Designing a minibinder against an orchid pectinesterase inhibitor domain

The target is a pectinesterase inhibitor domain-containing protein from Orchidaceae.

Target sequence: MASLSNSFFLLHLLLHLSSSLSTTLIETTCKSTSYPDFCVAAISSTSPQTSSTADTRGLSSIFLSLALSNATNSSSYATSLAASSITEEPIRPLLRACSLKYAAAGDALSWALRELSAESYDNAFVHASAAAEYPIACRMLFFAQQRRKPAALYPPELGRMEEELRRLCTVAVEIISLLG

Starting binder: MSEEIKKSIEKLKKNPTIENLKELLKLVEKELEETPDDEEMIFEQADLFVIQGAAKRMLEALERKEKKEKRKKKKK

Predicted complex (target, then binder):
Amino acid sequence: MASLSNSFFLLHLLLHLSSSLSTTLIETTCKSTSYPDFCVAAISSTSPQTSSTADTRGLSSIFLSLALSNATNSSSYATSLAASSITEEPIRPLLRACSLKYAAAGDALSWALRELSAESYDNAFVHASAAAEYPIACRMLFFAQQRRKPAALYPPELGRMEEELRRLCTVAVEIISLLG
Amino acid sequence: MSEEIKKSIEKLKKNPTIENLKELLKLVEKELEETPDDEEMIFEQADLFVIQGAAKRMLEALERKEKKEKRKKKKK
Repeated sequence: MASLSNSFFLLHLLLHLSSSLSTTLIETTCKSTSYPDFCVAAISSTSPQTSSTADTRGLSSIFLSLALSNATNSSSYATSLAASSITEEPIRPLLRACSLKYAAAGDALSWALRELSAESYDNAFVHASAAAEYPIACRMLFFAQQRRKPAALYPPELGRMEEELRRLCTVAVEIISLLG
Repeated sequence: MSEEIKKSIEKLKKNPTIENLKELLKLVEKELEETPDDEEMIFEQADLFVIQGAAKRMLEALERKEKKEKRKKKKK
């Protein structure tokens, strides 16, 4: 009976210390990234239960998961826009290609999450870095078409999604680099 | 995308070495130089760009790992 009470007390104390250390870890880790304020803001938008218990690998996982969510949402947005009746015919194939590129970014991020979990940090770094290349390729399609057909404007919402995914991947990769 | 690049990617998946990555990058660079600047080719150019960027990141990671392992051996 006394042994069980001591175990619960020690567990409770360890949980409090873990939470406090995680808060300091968030500040220290985000300071080391290219986007410190973005990093802190992104973590603050997640569940406190997830962020307060995260170690450095857990912080990497949070950013990869946020990136995966962005890639998934961006792929869906591109598909929806390609199907919209208001979308001009010349840009529909560009939007379909963009949807596939954001889906491929999602696939790379899913691999990075599995590799991070397996402590294969070099592989996770590579897949997370590769994921950021796909939105750039999507934008290049529009800029190449726009040179021939100036009305083929890169949709502003895709531009915002590209920038967010790029920052998420950059922060994730920088945090992964602390592990390897 | 050429069959040479496809074969190089499959080889790399089975055996991810610095040599195989450099081979892939050489093939991708050559194909980018030879790809005409036509409206029809913008999709292939974008795919080649992604492959090039990803391969460069893999190469950097493997070269860093190799240097780290050489330093470990020297210390022993």

All structures and binding effects described here are computed, and none is measured.

Round 1 makes the binder replacements I42R and F49W in the third helix. I42 packs against target L141 and A144, and F49 against target I136 and M140. The model suggests that affinity stays about where it was, so the starting design remains the template, the best design so far. R42 keeps the same partners, perhaps through its hydrocarbon stem, while W49 lies on target A137 and M140.

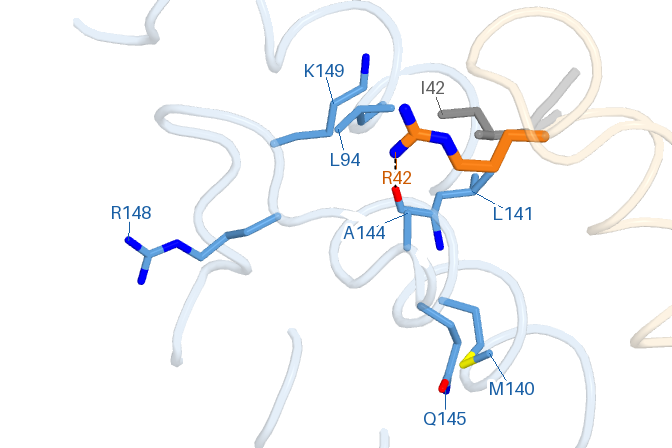
I42R near target L141 and A144, with the old side chain gray, the new one orange and target residues blue. Only one of the repeated predictions is pictured each time, with dashes for its possible hydrogen bonds; only those that persist from model to model count as bonds in the text.

Round 2 tries D47S and A61L. Binder D47 forms a salt bridge with target K101, and A61 rests on target F125. Relative to the template, predicted binding deteriorates sharply, and the pair is dropped. The variant cannot be placed reliably. Serine lacks the charge to pair with K101, a plausible cause, although the leucine may contribute.

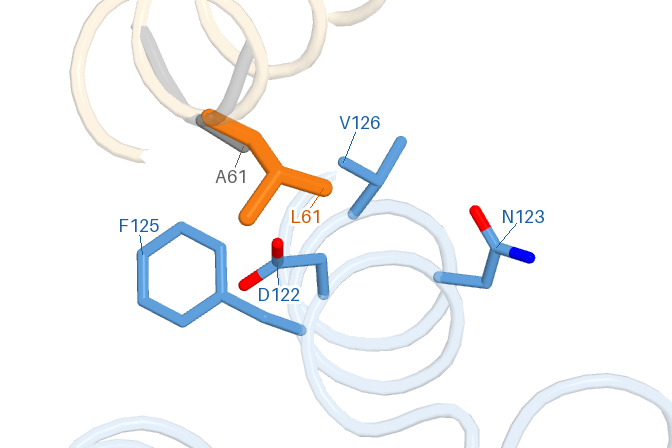
A61L, with the variant laid onto the earlier pose, near target F125 and V126.

Round 3 combines V50I and G53K. Binder V50 packs against target E133 and Y134, while G53 only grazes E133. Per the model, binding moves downward, and the template stays. No dependable pose emerges. Both replacements add bulk near E133, so crowding is possible, but neither can be singled out.

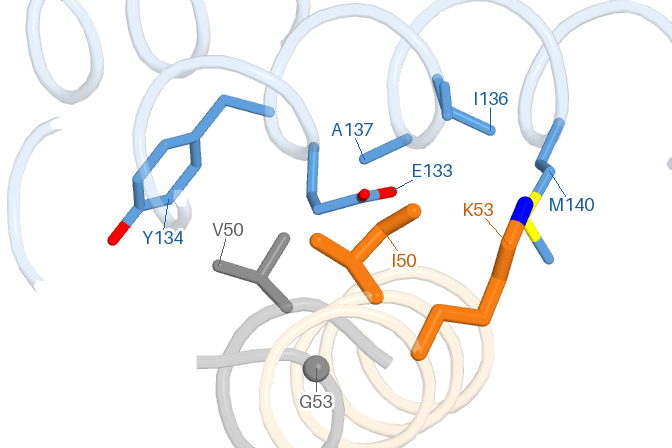
V50I and G53K near target E133, Y134 and I136.

Round 4 tests E39L and R57D. Binder E39 hydrogen-bonds to target Q145, leans on R148 and pairs with K149, while binder R57 touches target S129. The variant is predicted to engage the target less tightly than the template does, and is set aside. Its placement is uncertain. Leucine cannot make the glutamate's polar bonds, and aspartate may be repelled by target E133.

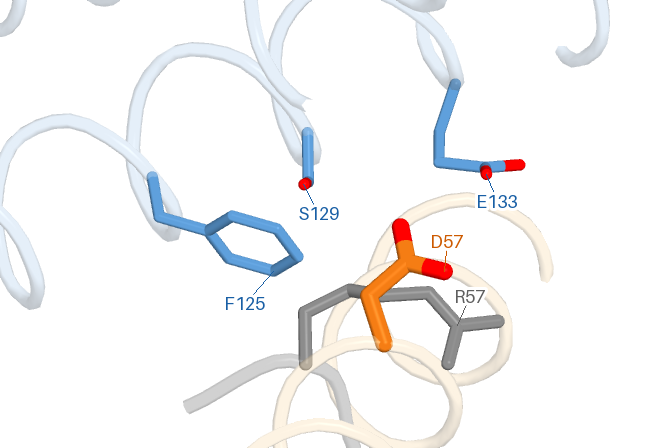
R57D near target F125, S129 and E133.

Round 5 introduces G53R and A61H, where the glycine skims target E133 and the alanine meets target F125. It would seem that predicted affinity stays roughly where it was, so neither is kept. R53 forms a salt bridge with target E133 and touches I136, while H61 still meets F125. Both positions can evidently take larger residues, which shifts suspicion in rounds 2 and 3 toward D47S and V50I.

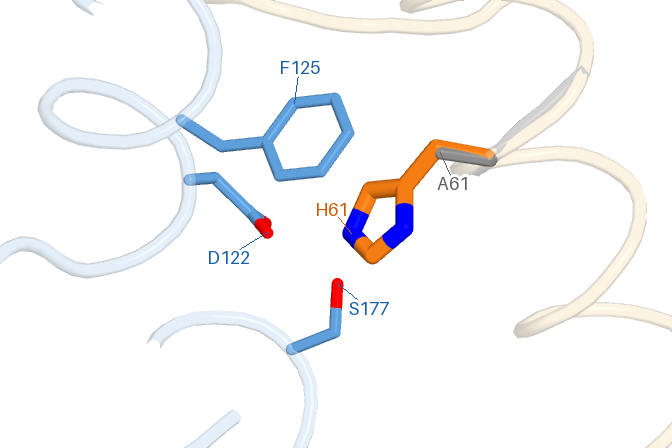
A61H, with the old binder laid onto the new pose, near target D122 and F125.

Round 6 tries D47E and F49M, altering the partner of target K101 and the ring on target I136 and M140. Edited this way, the binder is expected to bind far less strongly, and the template stands. No convincing pose is found. Glutamate keeps the charge but reaches farther, so aspartate's length may matter, though F49M could share the blame.

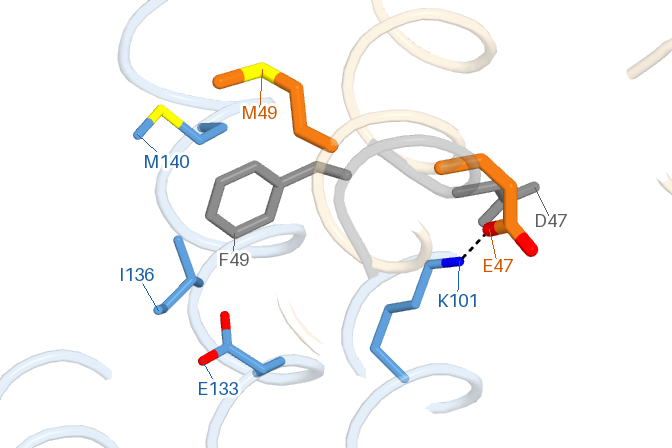
F49M and D47E near target K101, I136 and M140.

Round 7 makes D38E and A54L. Binder D38, in the loop before the third helix, brushes target R148, and A54 sits on target A130. The model suggests that affinity ends up higher, and this becomes the template. E38 makes no lasting contact, while L54 covers target A130 and E133. The pose shifts, bringing binder E39 onto target P93 and binder I42 onto P93 and L94. Leucine may fill space beside the small A130, but its effect is not separated from that of D38E.

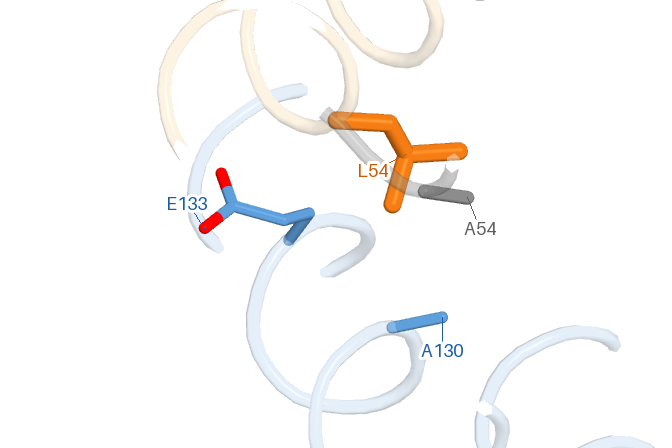
A54L beside target A130 and E133.

Round 8 tests Q45E and F49Y. In the new template, binder Q45 touches target L141 and hydrogen-bonds to Q145, while binder F49 covers target A137, M140, L141 and A144. Predicted binding persists essentially unchanged, and the pair is not adopted. E45 trades the hydrogen bond for a salt bridge with target R148, and Y49 keeps all the ring's partners except A144. Gains and losses may cancel.

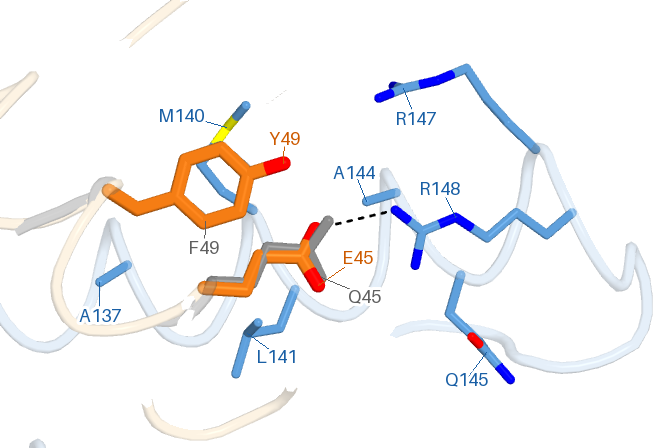
F49Y and Q45E near target M140, L141, Q145 and R148.

Round 9 combines F43Y and F49V. Binder F43 lies on target A97 and L100, and F49 on the nonpolar patch around target M140. Per the model, binding moves neither clearly up nor down, leaving the template in place. Y43 meets target A97 and L141, while V49 reaches only M140. The pose shifts and binder E39 returns to target Q145 and K149, perhaps offsetting the lost packing.

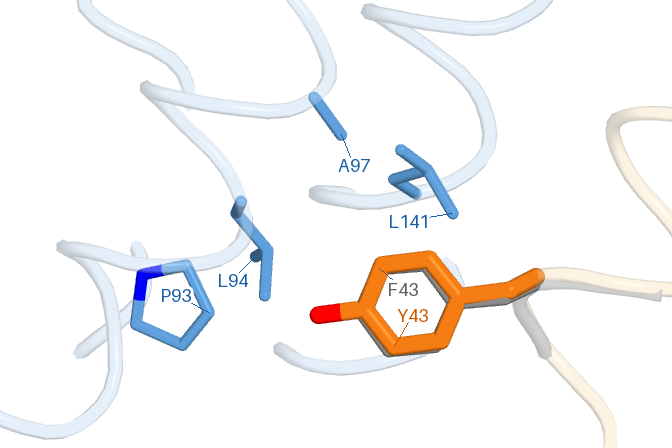
F43Y, with the old binder laid onto the new pose, near target A97 and L141.

Round 10 introduces D37F and A46Q. Binder D37 forms a salt bridge with target R148, and A46 sits lightly against target K101, A137 and L141. This binder is predicted to engage the target much less tightly than the template does, and is discarded. It finds no reliable placement. Phenylalanine removes a charge pair, and glutamine may be too large for the alanine's space; either could be responsible.

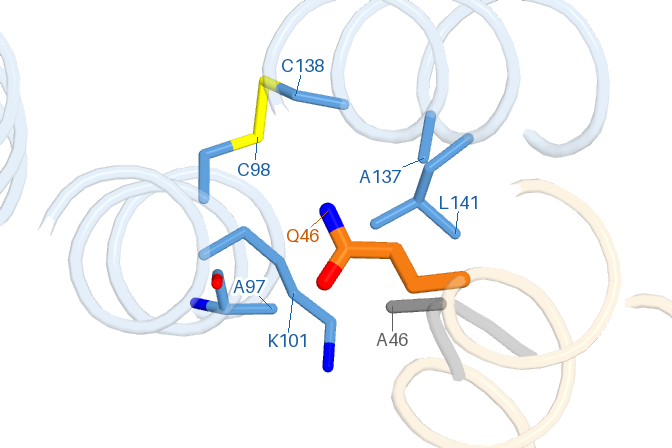
A46Q among target A97, K101, A137 and L141.

Round 11 makes E19K in the binder's second helix and E60V in its third. Neither glutamate has steady contact with the target. It would seem that predicted affinity ends up much higher, and the variant becomes the template. The new residues make no steady contact either, but the binder's loop gains a hold: T35 packs on target Q145, and backbone hydrogen bonds link T35 to target R148 and binder P36 to target Q145. The effect appears indirect, perhaps through the binder's charge or conformation, and the contacts do not reveal which replacement causes it.

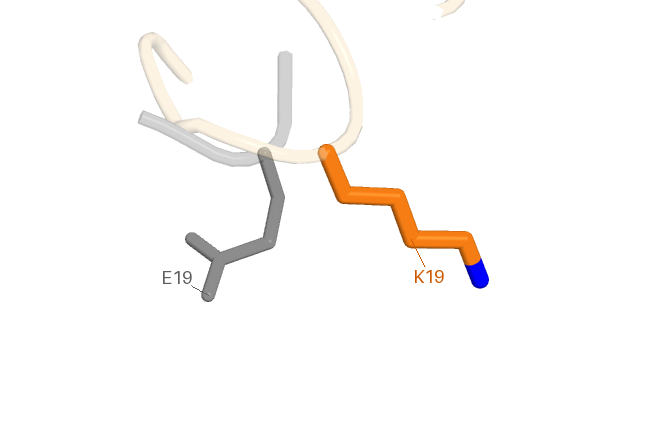
E19K, with no target residue close enough to be drawn.

Round 12 tries F49Y with K75P. Binder F49 covers target A137, M140, L141 and A144, while K75, near the binder's end, has no steady partner. So edited, the binder is expected to bind far less strongly, and the template is retained. Y49 keeps only A137 and M140, P75 stays off the target, and the loop contacts from round 11 vanish. The added hydroxyl or a helix-disrupting proline might unsettle this arrangement.

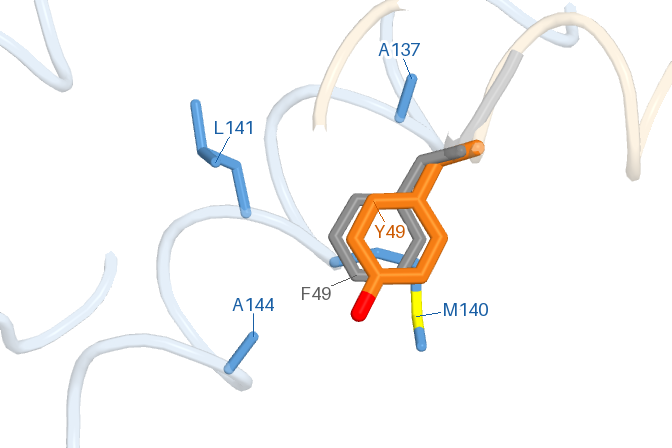
F49Y near target A137, M140, L141 and A144.

Round 13 repeats Q45E and F49Y on the current template, where the glutamine meets target L141 and Q145 and the ring covers the M140 patch. The model suggests that affinity falls far lower, so the pair is rejected. The new side chains behave as in round 8, but the T35 and P36 contacts from round 11 disappear. The same pair probably costs more now because this template has that loop hold to lose.

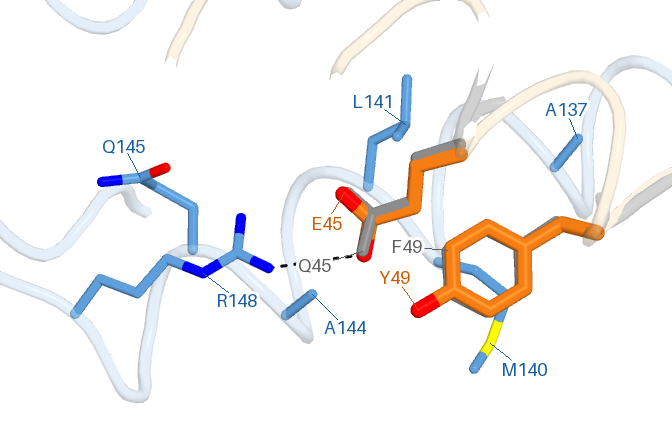
F49Y and Q45E near target M140, A144, Q145 and R148.

Round 14 tests K14E and F43N. K14, in the binder's first helix, has no steady target contact, while F43 packs against target R96, A97 and L100. Relative to the template, predicted binding deteriorates greatly, and neither is kept. E14 stays clear of the target, N43 only brushes A97 and L100, and the loop contacts are again lost. Small, polar asparagine probably covers this surface poorly, though the distant charge reversal may also matter.

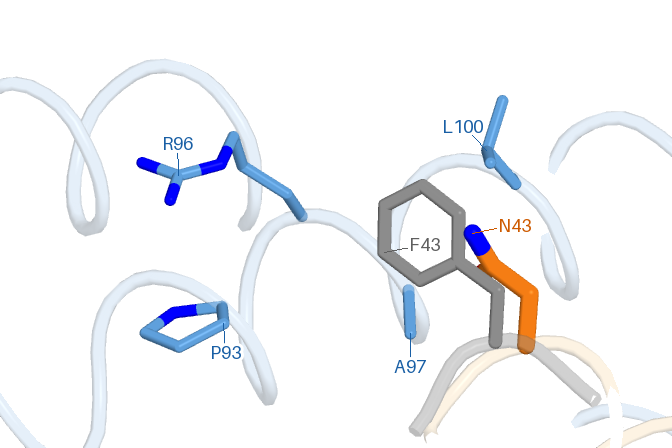
F43N near target R96, A97 and L100.

Round 15 combines Q45E and K75P. Binder Q45 meets target L141 and Q145, while K75 has no steady partner. Per the model, binding moves steeply downward, and the template holds. Neither new residue keeps steady contact with the target. The pose shifts, and binder D37 and E39 take over at target R148 and Q145 from T35 and P36. Losing the glutamine's hydrogen bond may loosen the loop, but the proline's role is unresolved.

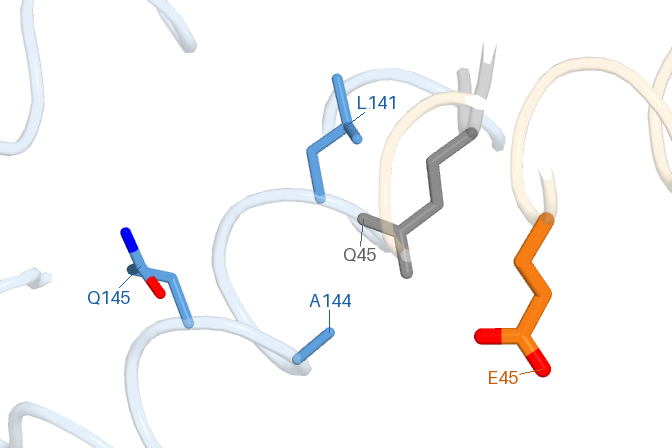
Q45E near target L141, A144 and Q145.

The best design is the template from round 11, carrying E19K, D38E, A54L and E60V. It is predicted to bind far better than the start, with a confidently modelled interface.

Final binder: MSEEIKKSIEKLKKNPTIKNLKELLKLVEKELEETPDEEEMIFEQADLFVIQGLAKRMLVALERKEKKEKRKKKKK

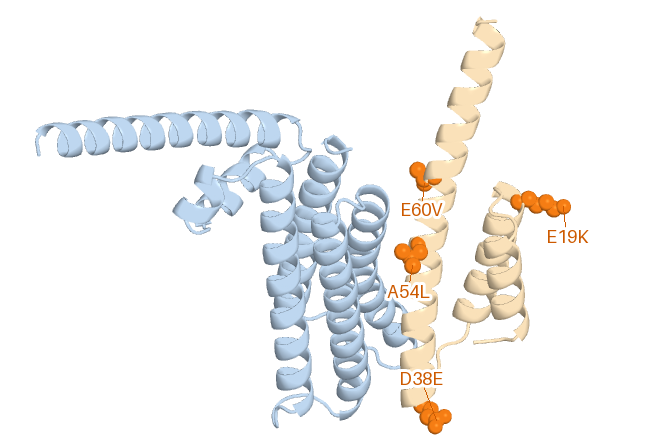
The final complex, target pale blue and binder pale orange, with side chains that differ from the start as orange spheres.

The predictions favor a binder helix with a nonpolar center: I42 on target L94 and L141, an aromatic residue at 43 on target A97 and L100, F49 on the target's M140 patch, V50 on target Y134 and L54 on target A130, with a small residue at 46. Around these, they favor charge pairs between binder D47 and target K101, binder E39 and target R96, and binder R57 and target E133. Binder T35, P36 and neutral Q45 hold the target's Q145 and R148 region, with D37 alongside, and every variant that loses the loop's hold is predicted to bind much more weakly.

Since replacements always come in pairs, the cautions are tentative. The predictions argue against changing binder D47, enlarging A46 or V50, removing the acids at 37 and 39, making 57 acidic or putting a small polar residue at 43. Once the loop is engaged, they also disfavor combinations of Q45E, F49Y and K75P. Positions away from the interface deserve attention too, since the largest predicted gain comes with E19K and E60V, neither of which steadily touches the target.